The target is the type IV pilus assembly protein PilZ from Desulfovibrionaceae.

Target sequence: MDISFDSKNAARGAFRTSLPGLVIKISGYPEPHNVKDFSVNGLAFASGKDKFEVDSQFEIDFILGKKVILSGLVVKVVRDIGKGLIGCVFVDLNKYQEERLDKLVLEVQKRMILLRKQKGVSA

Starting antibody Fv, with heavy (HC) and light (LC) chains each numbered sequentially: VH: QVQLVQSGAEVKKPGASVKVSCKAFGYDFTDSLTHWVRQAPGQGLEWVGWIYNDSGKTNYAQKFQGRVTMTRDTSISTAYMELSRLRSDDTAVYYCARSEVHKQYLDIWGQGTMVTVSS VL: DIQMTQSPSSVSASVGDRVTIACRASESVLRELNWYQQRPGKAPQLLIYAAKRLQSGVPSRFSGSGSGTDFTLTINSLQPEDFATYYCQQSLRYPLTFGGGTKLEIK

Modelled complex:
């Protein structure tokens, strides 16, 4: 079963950025950017001080706790949501990248289930 | 339970305005977009626009630009759509629906609000 | 605007049948194609997102396929509760646009 971050069934405040410490490194930009959410199709990220135009494309790496967990993804900007949030879709994923994204989404689903059980017990 | 609950049916005369509310339950309202979609009797679905519940930024279909206003009140997790200068072909069920910021698929829908415009 | 064309506009089928509904976009929407089910008198419900991904709680008899401009929703072993209208929707470009719907009637 594939659950997107849009469901937000885990701890509501804890998933305002996809996972704590999850950022992207954008090729050509020195500063990492916080991930708001992501799925098998794309992501939203915080632009910070940088500017991103709709229809531009660039390469990103997902980084968690200074570790590159998935690299070389090409994204296309499809939305400027405002307040520094940029929406993107993945473009031309290869088989390895698609499988890795599927696994990462599944791991988040498992983490959401665990967090829900922990909150249910503590509450 | 995750759900969207809308205000009740409205009957309006041509030239009037209508404001429909949409209250969110069971999720972090500010982390999402509220979309509005309408459906004329016996017809298909038509996207009206969205509001980003955190910032209040809106994006309207060009067809409705100038007649629609979307707002929200984050303290009560409620989004609103106001449609002005109503005419008979605005008669429809108006749905609110949720999406995330980067993905624009509508995973939770309100029950719909029937708006009838007749003299 | 990206036009979404569904076919057929209606179909009658028997319980247990396999039904296929087509959706074509006027330009590529990549994999940004979603399917909704709307039962009479009810709000639409998301069935499939990202062309082929089943929403939580959707029975496995539903499947989606396609990319670019041509997409398909398939219902295997049709059940009585599948009587509904089905809509495709592209989510790549604003305005978000829906297909005209396919009404599925069970014989």
């Amino acid at each position: 079963m594939d659950i997107s971050f849009d469901s937000k069934n885990a701890a509501r405040g804890a998933f305002r950025t996809s996972l704590p410490g999850l950022v992207i490194k954008i090729s050509g930009y020195p500063e990492p950017h916080n991930v708001k959410d992501f799925s098998v199709n794309g992501l939203a990220f915080a632009s910070g001080k940088d500017k991103f135009e709709v229809d531009s494309q660039f390469e990103i790496d997902f980084i968690l706790g200074k570790k590159v967990i998935l690299s070389g993804l090409v994204v296309k900007v499809v939305r400027d949501i405002g307040k520094g949030l940029i929406g993107c879709v993945f473009v031309d994923l290869n088989k390895y990248q698609e499988e890795r994204l599927d696994k990462l989404v599944l791991e988040v689903q498992k983490r959401m289930i665990l967090l829900r059980k922990q909150k249910g017990v503590s509450a | 339970q995750v759900q969207l609950v809308q205000s009740g049916a409205e009957v309006k005369k041509p030239g009037a305005s209508v404001k429909v509310s949409c209250k969110a339950f069971g999720y972090d309202f500010t982390d999402s977009l509220t979309h509005w979609v309408r459906q004329a009797p016996g017809q298909g679905l038509e996207w009206v626009g969205w509001i980003y519940n955190d910032s209040g930024k809106t994006n309207y279909a060009q067809k409705f630009q100038g007649r629609v206003t979307m707002t929200r009140d984050t303290s009560i997790s409620t989004a609103y759509m106001e449609l002005s200068r109503l005419r008979s072909d605005d008669t429809a069920v108006y749905y609110c629906a949720r999406s995330e910021v980067h993905k624009q698929y509508l995973d939770i829908w309100g029950q719909g609000t029937m708006v009838t415009v007749s003299s | 605007d990206i036009q979404m064309t569904q076919s057929p506009s209606s179909v009658s089928a028997s319980v247990g049948d396999r039904v296929t509904i087509a959706c074509r976009a006027s330009e590529s929407v990549l994999r940004e194609l979603n399917w909704y089910q709307q039962r009479p008198g009810k709000a639409p419900q998301l069935l499939i997102y990202a062309a082929k991904r089943l929403q939580s709680g959707v029975p496995s008899r539903f499947s989606g396929s396609g990319s670019g401009t041509d997409f398909t929703l398939t219902i295997n072993s049709l059940q009585p509760e599948d009587f509904a209208t089905y809509y495709c929707q592209q989510s790549l470009r604003y305005p978000l646009t829906f297909g005209g719907g396919t009404k599925l009637e069970i014989k």

All structures and binding outcomes here are computed predictions, with no measured affinities behind them.

## Trial 1: LC L30W

LC Leu30, in CDR-L1, grazes target Val89. What happens with tryptophan in its place?

Result: Predicted binding is far weaker than for the start, which remains the running best. The model cannot place the antibody reliably, perhaps because the large ring does not fit.

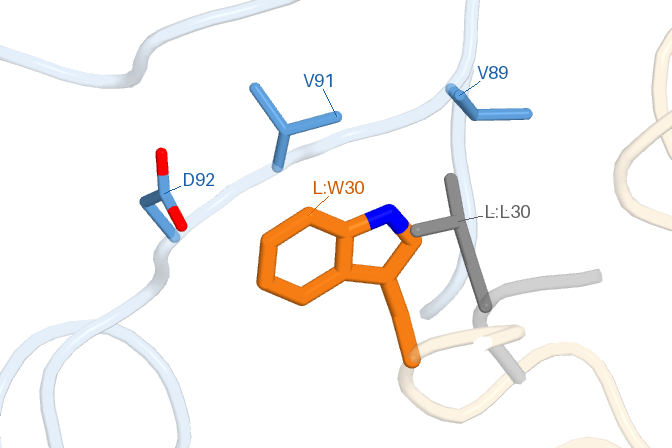
LC L30W near target Val89, Val91 and Asp92, with the old side chain gray, the new one orange and target residues blue. Here and below, any dashes link polar atoms that lie close in one sampled model; a bond that most other predictions lack is treated as absent in the text.

## Trial 2: LC Y94D

LC Tyr94, in CDR-L3, rests against target Arg79. How does aspartate compare?

Result: The calculation favors the change, and it joins the running best. LC Asp94 forms a salt bridge with Arg79, suggesting that an opposite charge suits this arginine better than a ring does. HC Asp54 also gains a bridge to target Lys83.

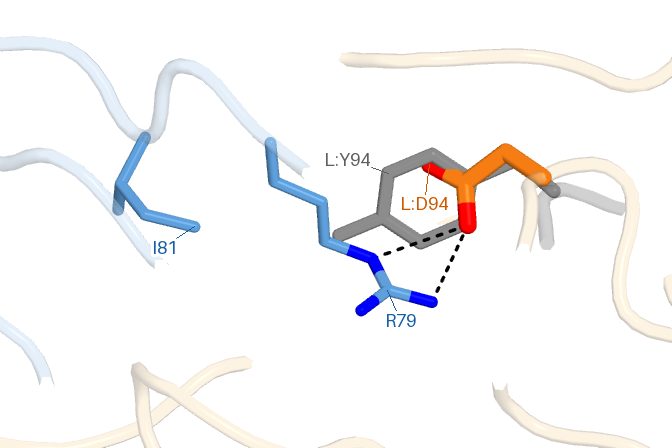
LC Y94D with target Arg79 and Ile81.

## Trial 3: LC E32Q

LC Glu32, in CDR-L1, hydrogen-bonds to target Asn41 and lies against Val89. What if it becomes glutamine?

Result: Predicted binding is far stronger, making this the running best. Glutamine keeps the same partners, but the antibody shifts and HC Trp50 meets target Arg79. The local contacts do not explain the gain; a neutral amide may cost less to bury than a carboxylate.

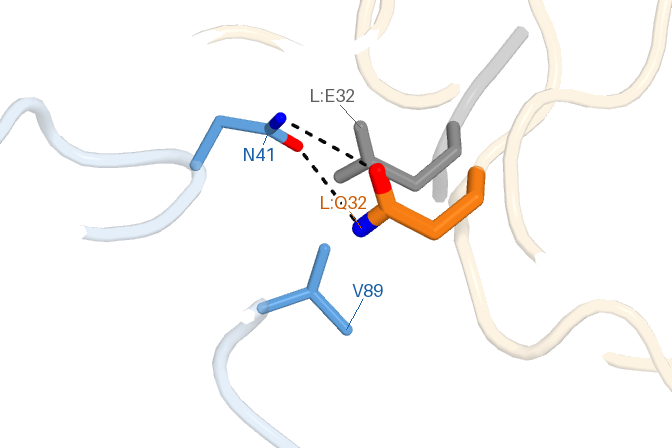
LC E32Q with target Asn41 and Val89.

## Trial 4: LC R53Y

LC Arg53, in CDR-L2, touches target Val40 and forms salt bridges with Glu98 and Asp102. How does tyrosine fare?

Result: The variant is less likely to bind, by the model, and is set aside. Tyrosine still touches Val40 and hydrogen-bonds to Asp102, but this acidic helix probably prefers a positive partner.

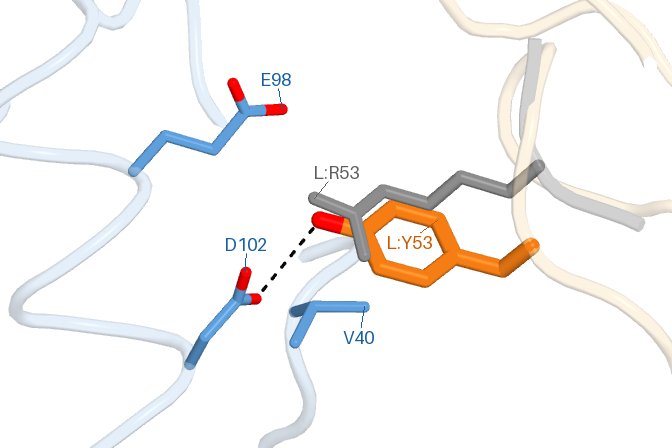
LC R53Y with target Val40, Glu98 and Asp102.

## Trial 5: HC H102G + LC D94W

HC His102, in CDR-H3, lies against target Asp37, Phe38, Ser39 and Leu43, while LC Asp94 pairs with target Arg79. What do glycine and tryptophan do here?

Result: The pair is strongly disfavored by the calculation and is dropped. The antibody docks differently, with both new residues at target Gly28. Losing the histidine's fit, the salt bridge or both could be responsible.

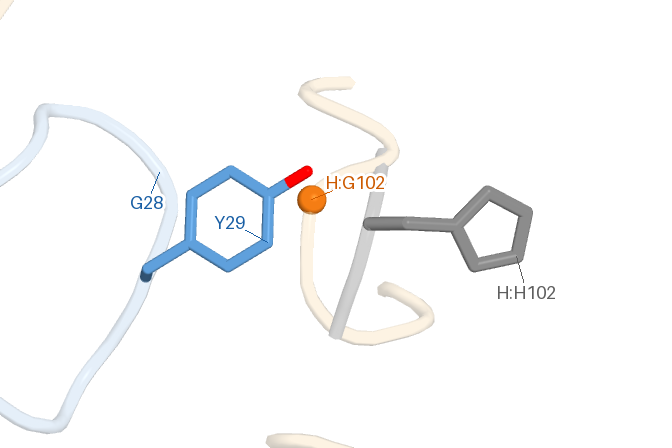
HC H102G with target Gly28 and Tyr29, the old binder overlaid on the new pose.

## Trial 6: LC R31N

LC Arg31, in CDR-L1, forms a salt bridge with target Glu98. What follows from a switch to asparagine?

Result: Predicted binding is stronger, and the change is carried forward. Asparagine only brushes target Asn41 and Phe90, and LC Arg53 also loses its bridge to Glu98. Meanwhile HC Asp28 pairs with target Arg16 and HC Val101 reaches target Ile81, so the benefit may be indirect.

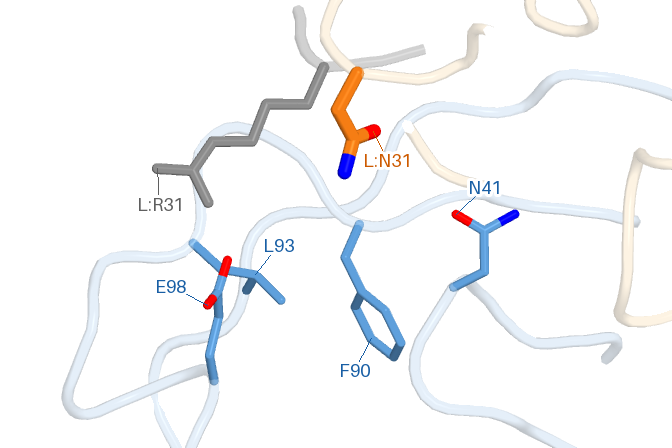
LC R31N with target Asn41, Phe90, Leu93 and Glu98.

## Trial 7: HC V101T + HC Q104G

In CDR-H3, HC Val101 contacts target Ala44, Ile81 and Leu85. HC Gln104 touches target Val78 and Val89 and hydrogen-bonds to Arg79. How do threonine and glycine compare?

Result: The calculation disfavors them, so the running best stands. In a shifted pose, threonine keeps Ile81 and hydrogen-bonds to target Asp37, while glycine hardly reaches Arg79. Reduced nonpolar contact is a plausible cause, though neither change can be singled out.

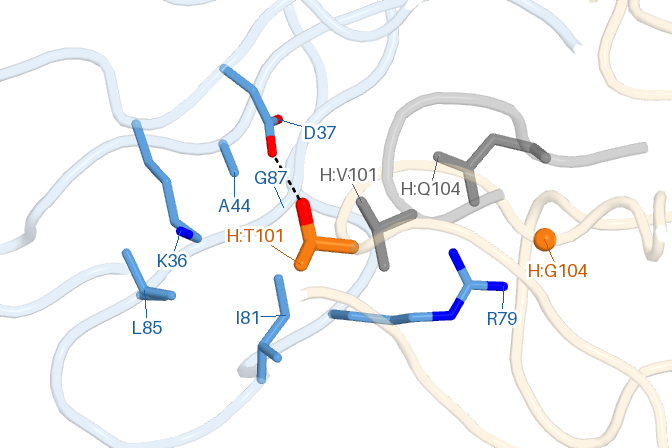
HC V101T + HC Q104G with target residues including Asp37, Ala44, Arg79 and Ile81.

## Trial 8: HC S99R

HC Ser99, in CDR-H3, has no consistent contact with the target. What does arginine do there?

Result: By the model, this variant is far less likely to bind, and serine stays. Arginine hydrogen-bonds to the backbone of target Gly28 in a different docking arrangement. Its bulk may disturb the loop's original fit.

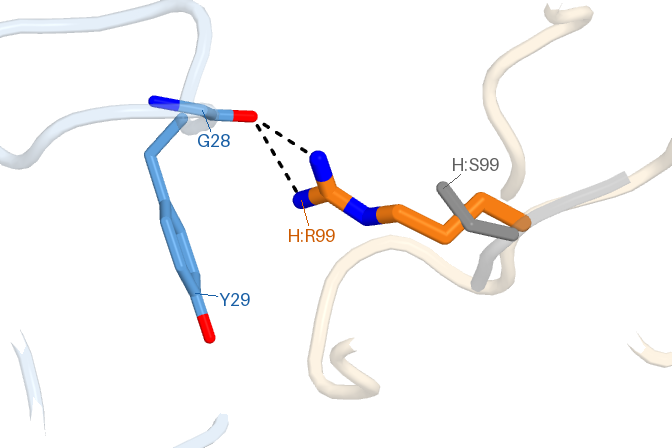
HC S99R with target Gly28 and Tyr29, the old binder overlaid on the new pose.

## Trial 9: HC T30E + LC L96V

HC Thr30, in CDR-H1, skims target Arg16, and LC Leu96, in CDR-L3, skims target Arg79. What if they become glutamate and valine?

Result: Predicted binding is about the same, and neither change is kept. Glutamate finds no lasting partner and valine still skims Arg79, so both positions seem peripheral. New backbone hydrogen bonds between CDR-H3 and target Ser39 and Asn41 bring no evident net gain.

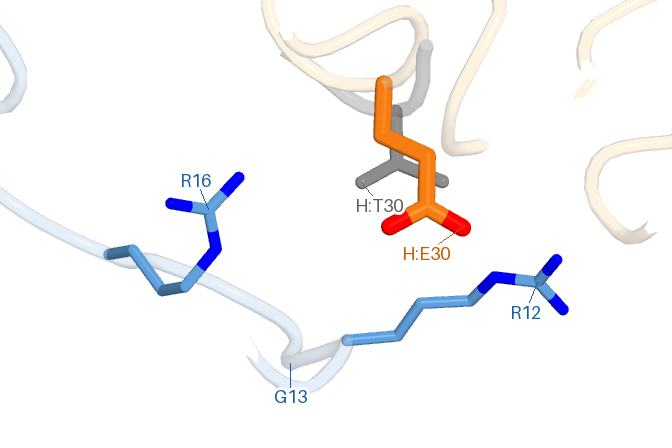
HC T30E with target Arg12, Gly13 and Arg16.

## Trial 10: HC H102K + LC D94W

HC His102 sits against target Asp37, Phe38, Ser39 and Leu43, and LC Asp94 bridges to target Arg79. How do lysine and tryptophan fare?

Result: Predicted binding is far weaker, leaving the running best in place. The antibody relocates, with lysine bridging to target Asp50 and tryptophan against target Gly28 and Tyr29. As in trial 5, the original anchoring is probably lost, but both trials include LC D94W, so the histidine's share is unknown.

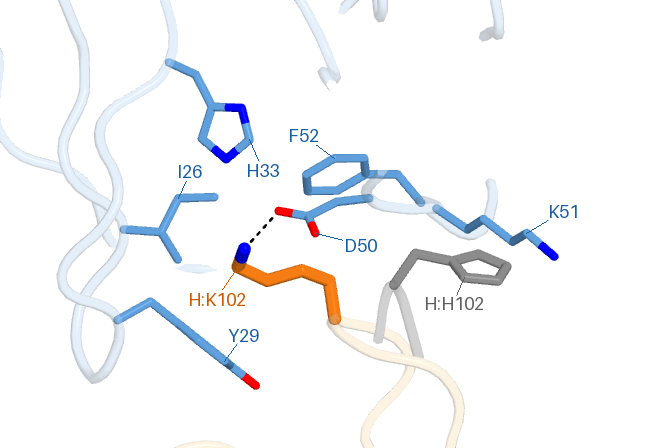
HC H102K with target Ile26, Tyr29, Asp50 and Phe52, the old binder overlaid on the new pose.

## Trial 11: LC Y49T

LC Tyr49, a framework residue, makes glancing contact with target Met1 and Val40. What is the effect of threonine?

Result: The calculation strongly disfavors it, and tyrosine stays. Threonine just reaches target Asn41, and the pose shifts, taking HC Leu33 and HC Trp50 off target Arg79. The ring may support the neighboring loops despite its slight direct contact.

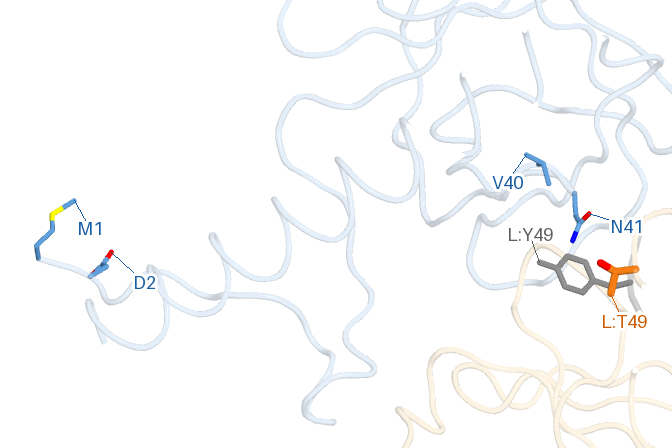
LC Y49T with target Met1, Asp2, Val40 and Asn41.

## Trial 12: HC K57H

HC Lys57, in CDR-H2, forms a salt bridge with target Asp80 and hydrogen-bonds to its backbone. How does histidine compare?

Result: Predicted binding is weaker, so lysine is retained. Histidine settles against target Ile81 and Gly82 in a shifted pose. Shorter and mostly uncharged, it probably cannot replace the hold on Asp80.

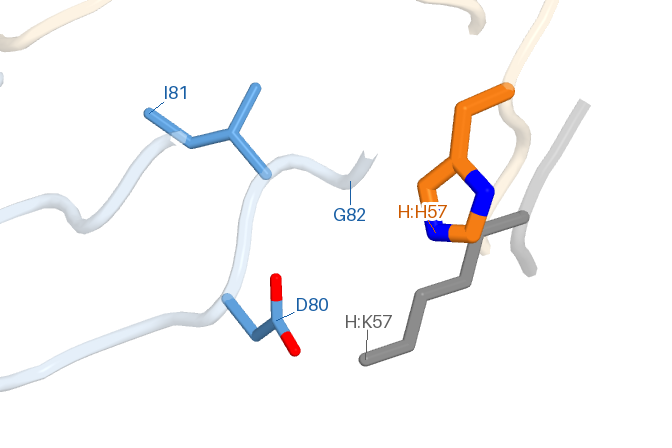
HC K57H with target Asp80, Ile81 and Gly82.

## Trial 13: HC G56D + LC L92I

HC Gly56, in CDR-H2, has no regular target partner, while LC Leu92, in CDR-L3, lightly touches target Lys76, Val78 and Val89. What happens with aspartate and isoleucine?

Result: The variant is more likely to bind, by the model, and becomes the running best. Isoleucine rests against Lys76, while aspartate remains unpartnered. HC Trp50, HC Tyr52 and HC Lys57 gain contacts along target Ile81 to Lys83. That closer fit may explain the gain, though credit cannot be divided between the changes.

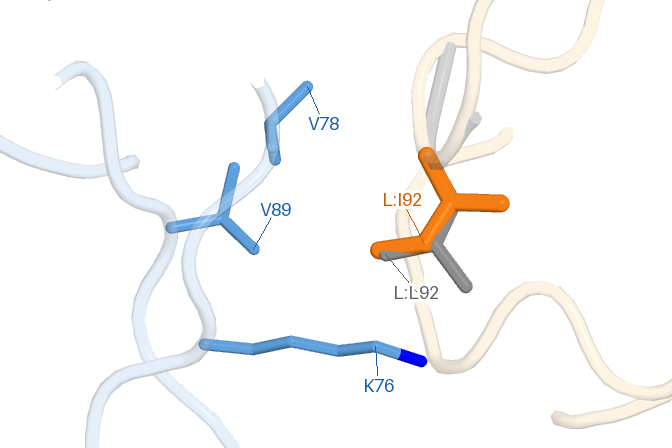
LC L92I with target Lys76, Val78 and Val89.

## Trial 14: HC W50M + HC Q104W

HC Trp50, in CDR-H2, lies against target Arg79 and Ile81. HC Gln104 hydrogen-bonds to target Arg79 and touches Val78 and Val89. What if they become methionine and tryptophan?

Result: The pair is disfavored by the calculation and is not kept. Methionine only grazes Arg79. In a shifted pose, the new tryptophan contacts target Arg79, Ile81 and Gly87 and hydrogen-bonds to the Cys88 backbone. Either removing one ring or accommodating the other could carry the cost.

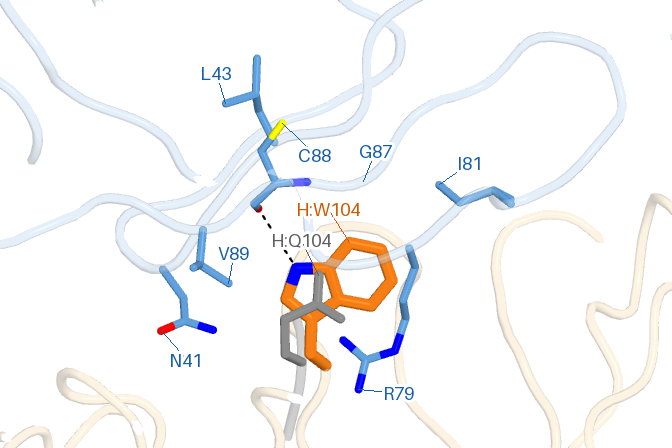
HC Q104W with target residues including Arg79, Ile81, Gly87 and Cys88.

## Trial 15: HC D31E

HC Asp31, in CDR-H1, forms a salt bridge with target Lys36. What does the longer glutamate do?

Result: Predicted binding is essentially unchanged, and aspartate stays. Glutamate keeps Lys36 and also bridges to target Arg16. Competition from water and added flexibility may offset the new attraction.

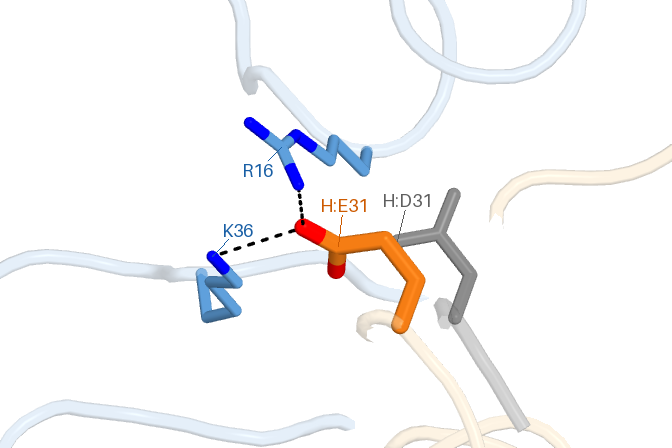
HC D31E with target Arg16 and Lys36.

## Trial 16: LC Q32E

LC Gln32 hydrogen-bonds to target Asn41 and rests against Val89. How does a return to glutamate fare in the running best?

Result: Predicted binding is far weaker, so glutamine remains. The local partners are the same, but the pose shifts: HC Leu33 leaves target Arg79, and HC Tyr52 and HC Ser55 leave target Lys83. This mirrors trial 3 and suggests that the negative charge is the liability.

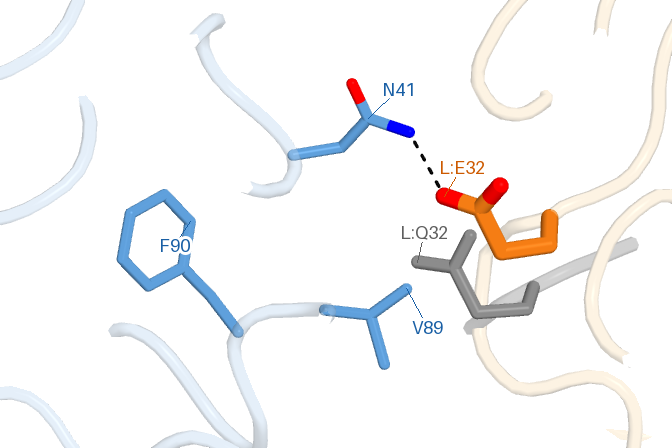
LC Q32E with target Asn41, Val89 and Phe90.

## Which design ranks highest?

The design from trial 13 leads, carrying HC G56D + LC R31N + LC E32Q + LC L92I + LC Y94D. Its predicted binding is far stronger than the start's, and its interface is modelled with confidence.

Final sequence: VH: QVQLVQSGAEVKKPGASVKVSCKAFGYDFTDSLTHWVRQAPGQGLEWVGWIYNDSDKTNYAQKFQGRVTMTRDTSISTAYMELSRLRSDDTAVYYCARSEVHKQYLDIWGQGTMVTVSS VL: DIQMTQSPSSVSASVGDRVTIACRASESVLNQLNWYQQRPGKAPQLLIYAAKRLQSGVPSRFSGSGSGTDFTLTINSLQPEDFATYYCQQSIRDPLTFGGGTKLEIK

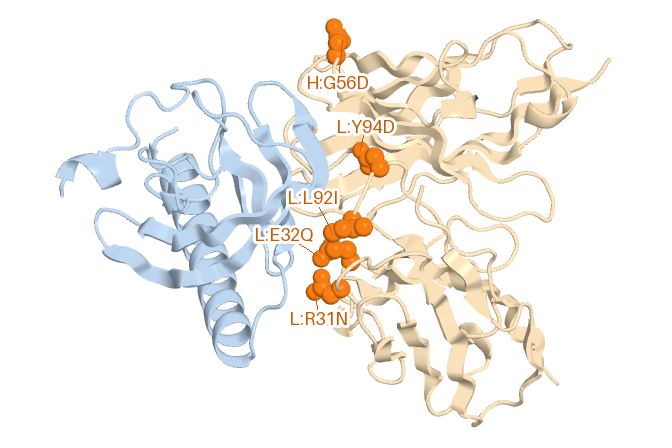
The whole final complex, with the target pale blue, the binder pale orange and side chains that differ from the start as orange spheres.

## What does this target want from a binder?

The predictions favor a close fit around target Arg79 to Lys83. Arg79 takes an acid at LC 94, a hydrogen bond from HC Gln104 and nonpolar contact from HC Leu33 and HC Trp50. Target Asp80 pairs with lysine at HC 57, Ile81 meets the rings of HC Trp50 and HC Tyr52 along with HC Val101, and Lys83 pairs with HC Asp54.

Beside target Asn41 and Val89, the calculation clearly prefers neutral glutamine to glutamate at LC 32, and it favors asparagine over arginine at LC 31. The target's acidic helix suits positive side chains, with LC Lys52 at Glu98 and LC Arg53 at Asp102. HC His102 covers target Asp37 to Ser39, although it, like HC 50, 101 and 104, is only tested alongside another change.

The predictions argue against tryptophan at LC 30, arginine at HC 99 and trimming the framework ring at LC 49, even though the original residues have little or no target contact. They also do not reward every salt bridge: one added at HC 31 makes little difference, and the favored design gives one up at LC 31.